Student: Which surface does this minibinder cover? Its target is a tail fiber protein.

Target: MIERENVNVMVELGDRVKVDNPVDLQLKLNQLGQRLVDRLPTGYNVKLVRDGQFSFLLGIISQRGIVEQQFGIQWNPVSKFVTWAGVL

Starting binder: EFEEEEEEEEEELLKLFKLNKAVAKKLREFEDEDRIEIVFTRKEGGSYYIQVKIRRKDGRRIIYNFYIDEEDKLRIEEEEEED

Modelled complex:
């Protein structure tokens, strides 16, 4: 059973964060993935896909390989803000 | 909740930092057109494992496996999936 608090922490970490460059963005998203996998039930995986310079997909994957949750993440290189474009 | 023992947390954070730094460094070798997939896994026993799959623009696929071994040594293992 996954608590909604774990999901809220993930959304809070990614919501309207200002990031200076794509290297820092990648590092912050890696750290988020590590924190999530540590808090999920045994056997869950977190998958982070970079598809292009500014677009990422974050997935929470069950022990059987089923994607239970998926979030779109976009970085604006002009405003430097990160936005979430997915459903919790 | 962050009420754990500080000594254990510091060691764990150092390992995670080492892993994240290595992954970030490896990713600099690839272009914006390359598709990158990172899978974060916590193994039984509590150790961390990161798998990075890269699909190059030319269609080749490379897999890197990042982990800290029992001697606290960073390991990076390369696999190739495509001809």
């Amino acid at each position: 059973m996954i608590e909604r608090e774990n999901v809220n922490v993930m959304v809070e970490l990614g919501d309207r964060v200002k990031v200076d460059n794509p290297v820092d963005l990648q590092l912050k998203l890696n750290q988020l993935g590590q924190r999530l996998v540590d808090r999920l039930p045994t056997g869950y995986n977190v998958k982070l896909v970079r598809d292009g310079q500014f677009s990422f997909l974050l997935g929470i994957i069950s022990q059987r390989g089923i994607v239970e949750q998926q979030f779109g993440i976009q970085w604006n290189p002009v405003s430097k803000f990160v936005t979430w474009a997915g459903v919790l | 909740e962050f009420e754990e023992e500080e000594e254990e947390e510091e060691e764990e954070l150092l390992k995670l930092f080492k892993l994240n730094k290595a992954v970030a460094k490896k990713l600099r070798e690839f272009e914006d057109e390359d598709r990158i997939e990172i899978v974060f896994t916590r193994k039984e026993g509590g150790s961390y494992y990161i798998q990075v799959k890269i699909r190059r623009k030319d269609g080749r696929r490379i897999i890197y496996n990042f982990y800290i071994d029992e001697e606290d040594k960073l390991r990076i293992e390369e696999e190739e999936e495509e001809d």

Tutor: It covers a target helix, from V23 to D38, and a target strand beginning at N45, out to loop residue Q53. The binder's first strand pairs with that strand, and its helix lies against the target's. All structures and binding effects here come from computation, not measurement.

Student: Is predicted binding gained or reduced with I36F, T41N and Y48T in the binder?

Tutor: Reduced. Binder F36 keeps its strand pairing with target R50 and reaches target Q26. But binder positions 41 and 48 lose their hydrogen bonds to target N45 and D38, and binder R42 loses its salt bridge to that D38. These losses probably outweigh the added packing, so the start remains the running best.

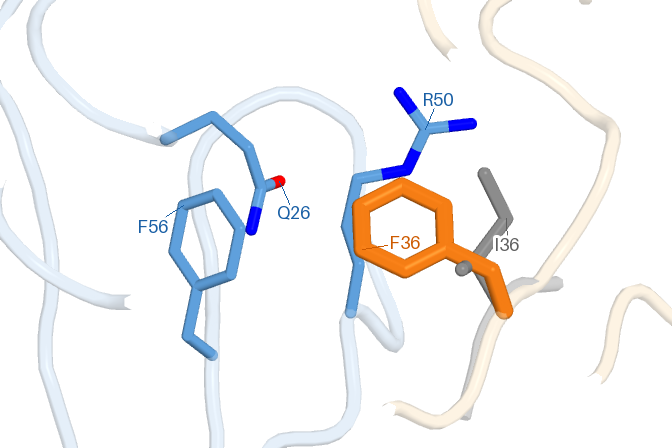
I36F near target Q26, R50 and F56, with the old side chain gray, the new one orange and target residues blue. In every panel, a dashed line is a polar contact in that particular model; the text counts only contacts that most of the models share.

Student: True or false: N20D with L27V changes predicted binding very little.

Tutor: False; it improves. In the binder's helix, N20 only grazes the target, whereas D20 rests against target N30 and Q31 and hydrogen-bonds to N30 through its backbone. Binder V27 touches target Q26, as the leucine does. The helix may sit more snugly, though neither replacement is isolated. Both carry forward into the new running best.

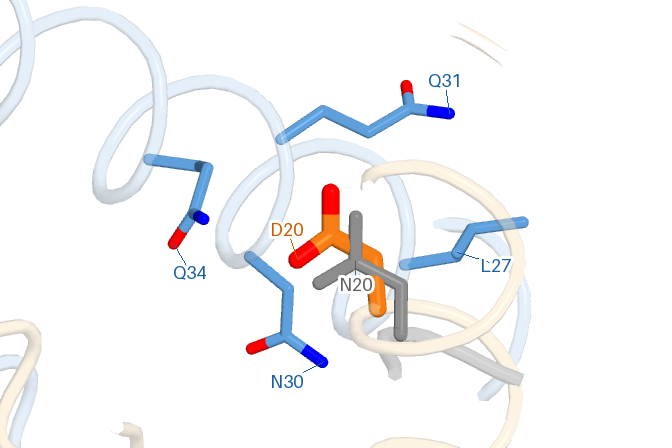
N20D beside target L27, N30, Q31 and Q34.

Student: Do R35V and I36Y hurt predicted binding?

Tutor: Yes, badly. On the binder's first strand, position 35 loses its packing with target V49, and position 36 its backbone pairing with target R50. Binder E31 also lets go of that R50. This end of the shared sheet seems to loosen.

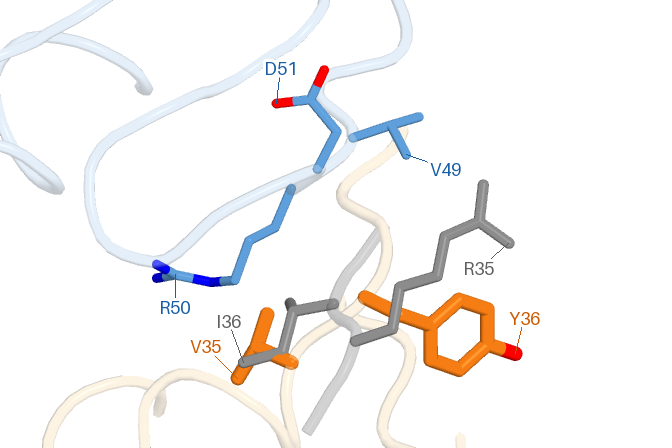
I36Y and R35V near target V49, R50 and D51.

Student: Is modelled binding worse or better with L19T and Y48Q?

Tutor: Worse. Binder Q48, on the second strand, still hydrogen-bonds to target D38, but lacks the tyrosine's packing against target Q34, V37 and D38. Binder position 19 loses a faint contact with that Q34. The hydrogen bond alone may not replace a ring.

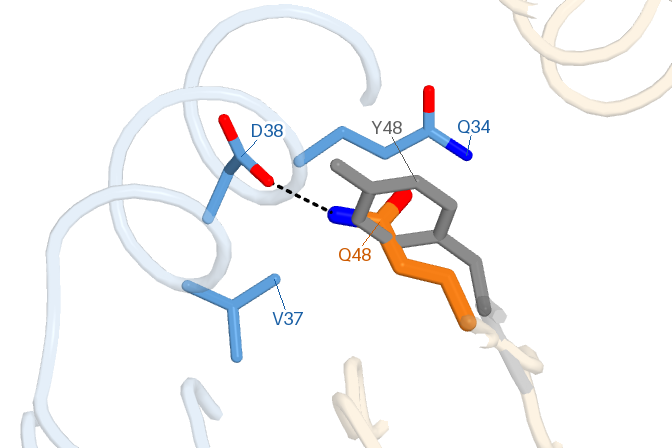
Y48Q beside target Q34, V37 and D38.

Student: With D20S and Y48T, is the variant predicted to be stronger or weaker than the running best?

Tutor: Weaker. Binder S20 gives up the hold on target N30 and Q31, and binder T48 loses the bond to target D38 and most of the packing. Both side chains may be too short.

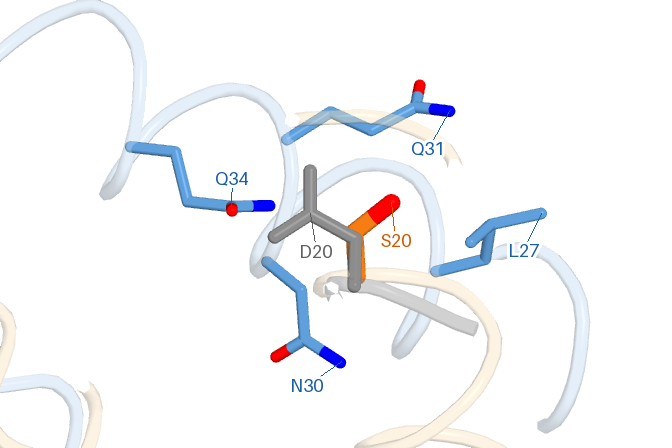
D20S beside target L27, N30, Q31 and Q34.

Student: Do L19N and E37D gain or reduce predicted binding?

Tutor: They reduce it greatly. Binder D37 keeps the salt bridge to target K47 but no longer lies against target V49, so length may matter as well as charge. Binder N19 loses just a glancing touch on target Q34. Such small changes don't fully explain the drop.

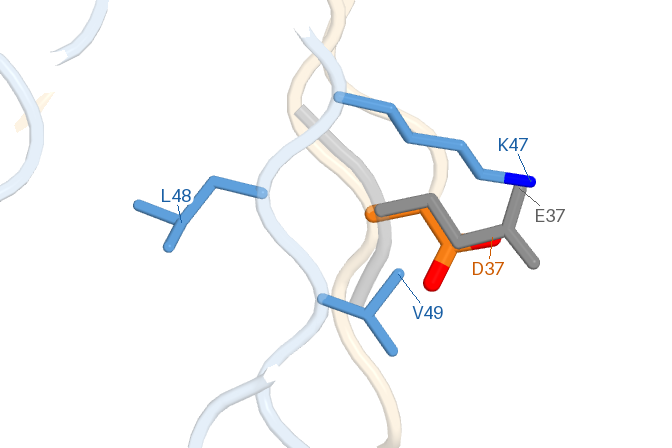
E37D beside target K47, L48 and V49.

Student: True or false: L19H with D34S makes little difference to computed binding.

Tutor: False; it deteriorates sharply. Before and after, binder position 19 only brushes target Q34, and loop position 34 only brushes target R50. Binder D32 and Y48 lose packing with target Q53 and Q34, respectively, but the contacts leave the cause unclear.

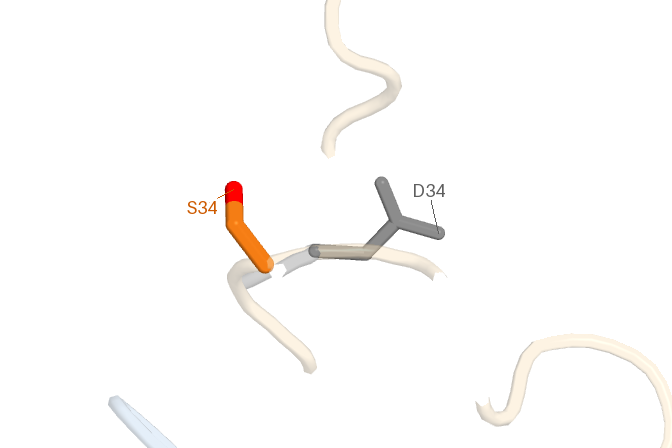
D34S, with no target residue close enough to draw.

Student: Do V39E, F40L and T41I hurt modelled binding?

Tutor: Yes, severely. Binder F40 lies between the target's helix and strand, touching N30, G33, Q34, V37 and V46. Leucine keeps the strand pairing but misses target N30 and V37, perhaps underfilling the space. Binder E39 gains a hydrogen bond to target N45 but leaves target K47, while binder position 41 loses its own bond to that N45.

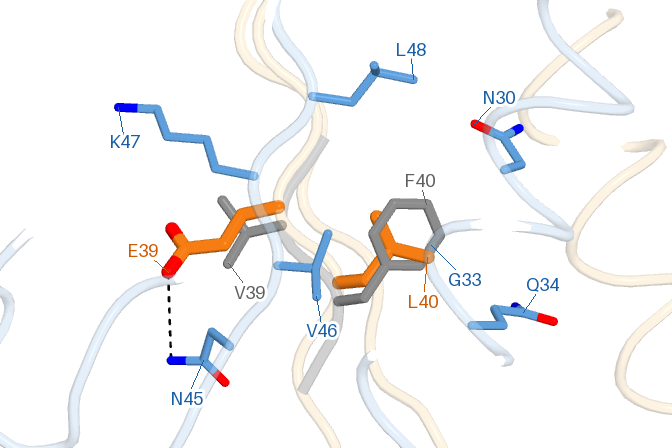
F40L and V39E near target N30, G33, Q34, N45, V46 and K47.

Student: Is predicted binding worse or better with L16V, K21A and V23I?

Tutor: Neither; it is about the same. Binder V16 still meets target Q34, and binder positions 21 and 23 still skim target L27 and N30. These helix positions seem to tolerate such changes, which are not carried forward.

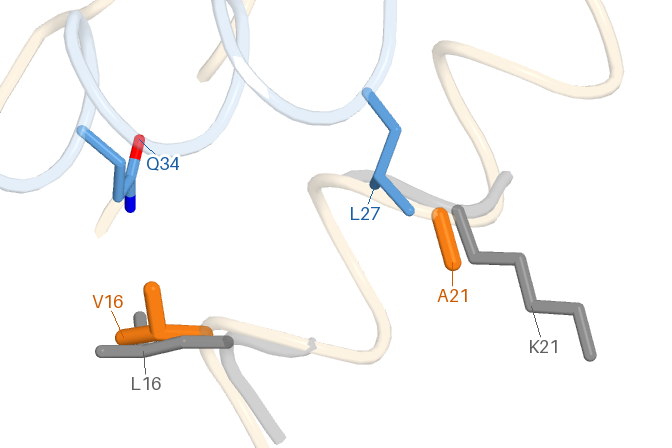
L16V and K21A near target L27 and Q34.

Student: Do A24F and E37H make a stronger or a weaker binder in the prediction?

Tutor: A much weaker one. Binder F24 adds target V23 to its contact with target L27. Binder H37 lies against target K47 and V49 but forms no salt bridge. The missing negative charge is a plausible cause, though the bulk at 24 may contribute.

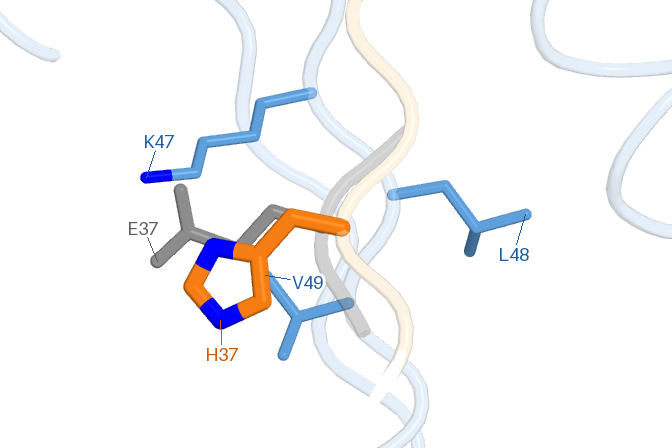
E37H beside target K47, L48 and V49.

Student: Is computed binding gained or reduced with D32G, I38L and T41S?

Tutor: Greatly reduced. The binder's loop loses target Q53, and binder S41 lacks the hydrogen bond to target N45. Binder L38 keeps its backbone pairing with target L48 but loses the side-chain packing, while binder F40 loses target V37. Several losses may add up.

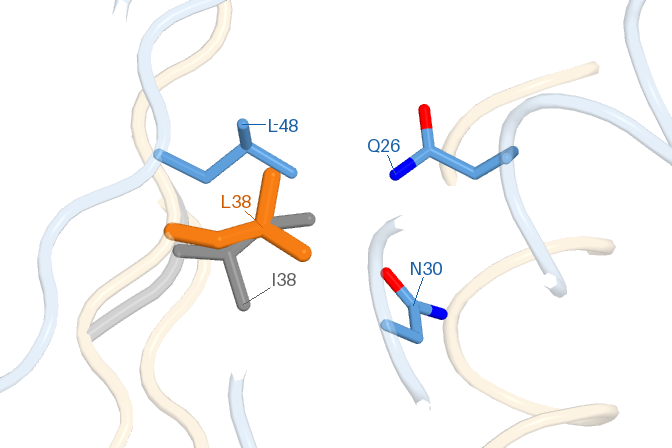
I38L near target Q26, N30 and L48.

Student: True or false: D32S with F40T leaves predicted binding nearly unchanged.

Tutor: False; it falls steeply, and the binder shifts. Binder T40 rests only on target N45, losing both the helix contacts and the pairing with target V46. Binder S32 lets go of target Q53. Threonine is probably too small to anchor the strand.

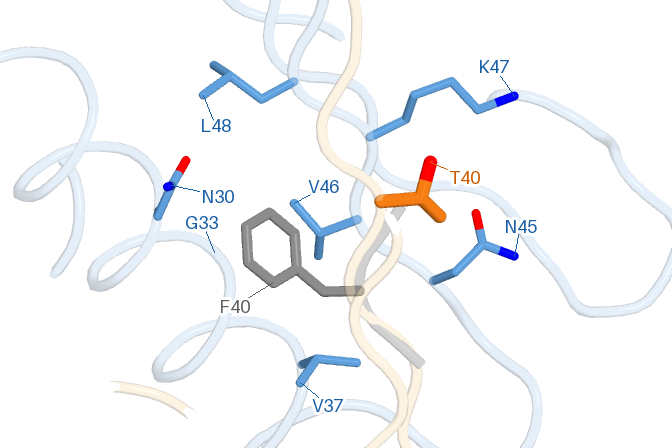
F40T near target N30, G33, V37, N45 and V46.

Student: Do V23H and F40N hurt predicted binding?

Tutor: Yes, drastically. The variant has no reliable placement, so its contacts are unknown. Binder V23 only grazes target N30, whereas F40 is tightly enclosed, making the small, polar asparagine the likelier cause.

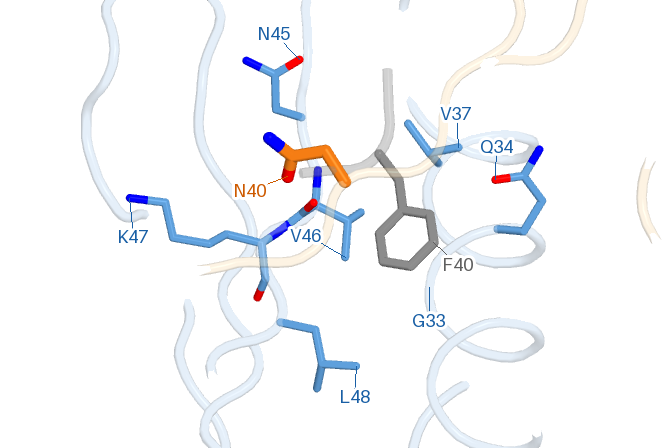
F40N, laid onto the earlier design's pose, near target G33, Q34, V37 and V46.

Student: Is modelled binding worse or better with F17W and F40M?

Tutor: Worse. Binder M40 keeps the strand pairing and target N30, G33 and Q34, but loses packing with target V37 and V46. Binder W17 loses faint contacts with target L27 and Q31. A flexible hydrophobic chain seems only a partial substitute for the ring at 40.

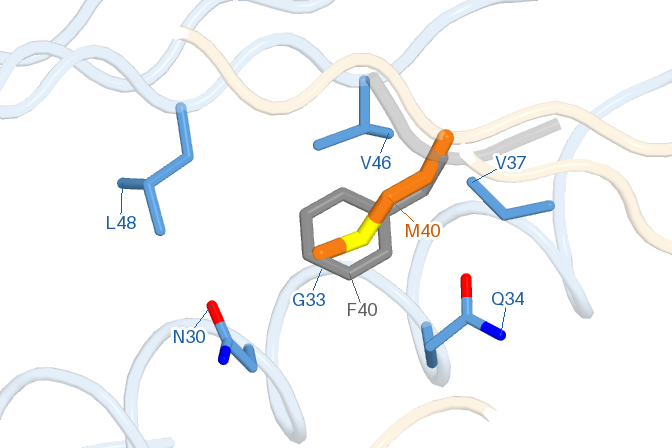
F40M near target N30, G33, Q34, V37 and V46.

Student: Is the R28D, T41S, Y48H variant predicted to be stronger or weaker?

Tutor: Stronger. Binder H48 loses target V37 but retains packing with target Q34 and D38, plus the hydrogen bond to D38. Binder D28 still touches target V23, and S41 drops the bond to target N45. Elsewhere, binder D20 gains a hydrogen bond to target Q34, A24 reaches target Q26, and R42 reaches target V37. The fit may be closer, but no single replacement can take the credit. All three enter the new running best.

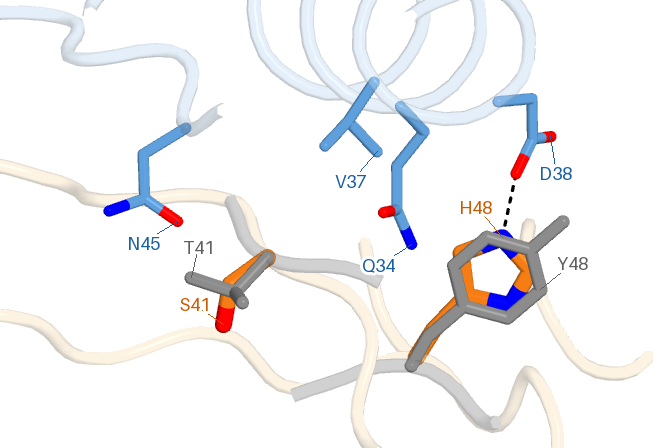
Y48H and T41S near target Q34, V37, D38 and N45.

Student: Is predicted binding gained or reduced with L16A, I38L and E79R?

Tutor: Heavily reduced, with no dependable placement. In the running best, binder L16 skims target Q34 and D38, and E79 has no lasting contact. Binder I38 pairs with and presses against target L48, so it is the more natural suspect.

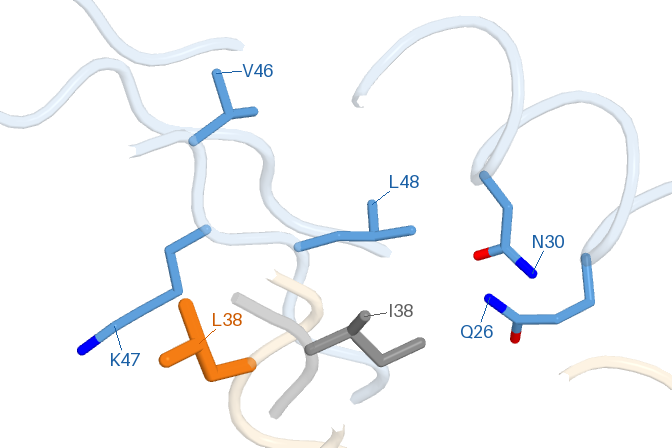
I38L, laid onto the earlier design's pose, near target Q26, N30 and L48.

Student: True or false: D20R with F40R hardly changes computed binding.

Tutor: False; it deteriorates greatly, again without a trustworthy pose. Both binder positions lie against target N30 and Q34 in the running best. Long, charged arginines may crowd that area, and burying one at 40 would be costly.

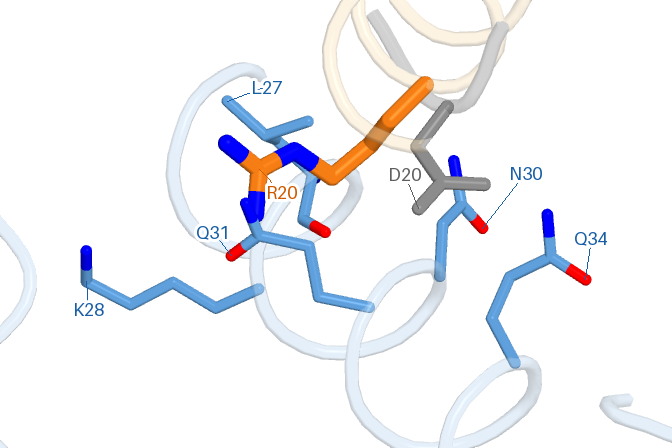
D20R, laid onto the earlier design's pose, near target L27, N30, Q31 and Q34.

Student: Do V27A, I38L and H48F hurt modelled binding?

Tutor: Yes, greatly. Binder A27 and L38 keep their contacts with target Q26 and L48, respectively. Binder F48 lies against target Q34, V37 and D38 but cannot hydrogen-bond to the aspartate. That may matter, though it need not explain the whole drop.

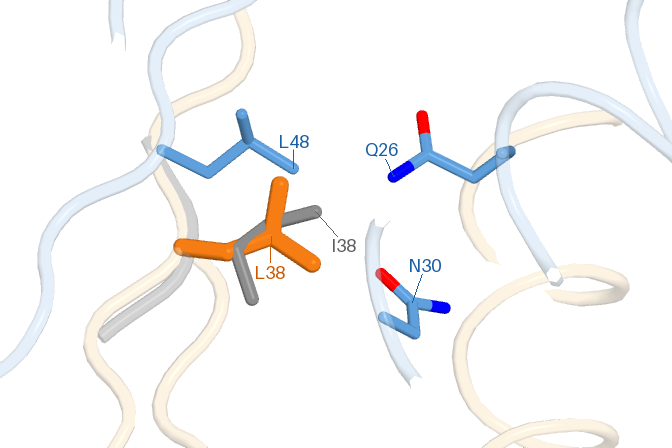
I38L near target Q26, N30 and L48.

Student: Is predicted binding worse or better with L16W, L19F and I38L?

Tutor: Far worse, with no reliable placement. Binder leucines 16 and 19 only brush the target near Q34, and larger rings might crowd the helices. Every variant with I38L fares badly, perhaps because isoleucine's branching better suits the strand facing target L48, but that replacement never appears alone.

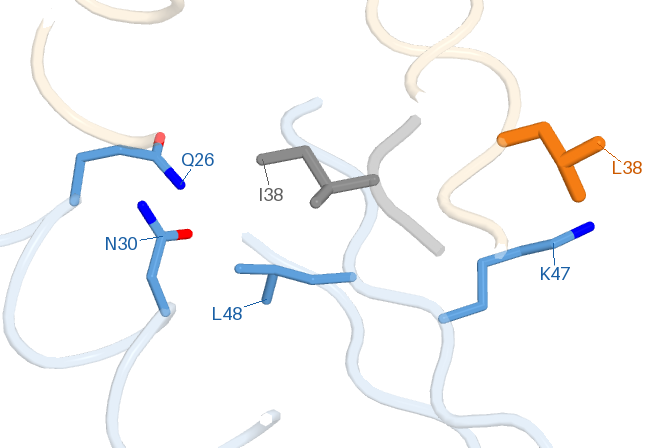
I38L, laid onto the earlier design's pose, near target Q26, N30, K47 and L48.

Student: Which design is best overall?

Tutor: The one carrying N20D, L27V, R28D, T41S and Y48H. It is predicted to bind far better than the start, with a confidently modelled interface.

Final binder: EFEEEEEEEEEELLKLFKLDKAVAKKVDEFEDEDRIEIVFSRKEGGSHYIQVKIRRKDGRRIIYNFYIDEEDKLRIEEEEEED

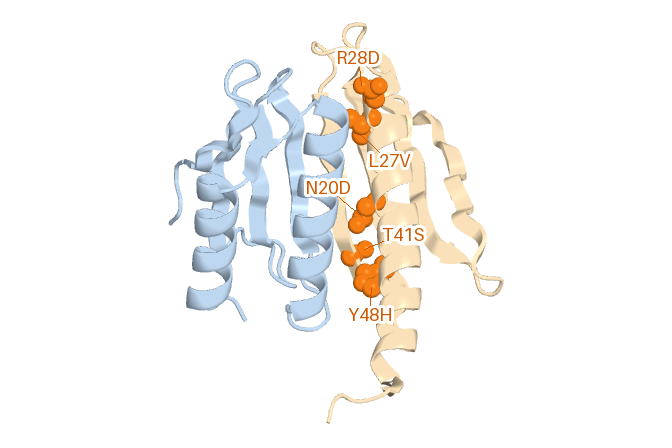
The final complex, with the target pale blue, the binder pale orange and side chains that differ from the start as orange spheres.

Student: What does this target want from a binder?

Tutor: The predictions favor a strand whose positions 36, 38 and 40 pair with target R50, L48 and V46. They prefer isoleucine at 36 and 38, phenylalanine at 40 to fill the space between the target's helix and strand, and glutamate at 37 for target K47. Binder R35 and R42 supply salt bridges to target D51 and D38, and binder D32 covers target Q53.

Against the target's helix, they favor aspartate at 20, near target N30, Q31 and Q34, and at 48 a ring that can hydrogen-bond to target D38, such as histidine or tyrosine. They disfavor smaller or charged residues at 40, short side chains at 48, leucine at 38, and replacing binder E37 or L19. Because the replacements come in groups, each preference remains an inference.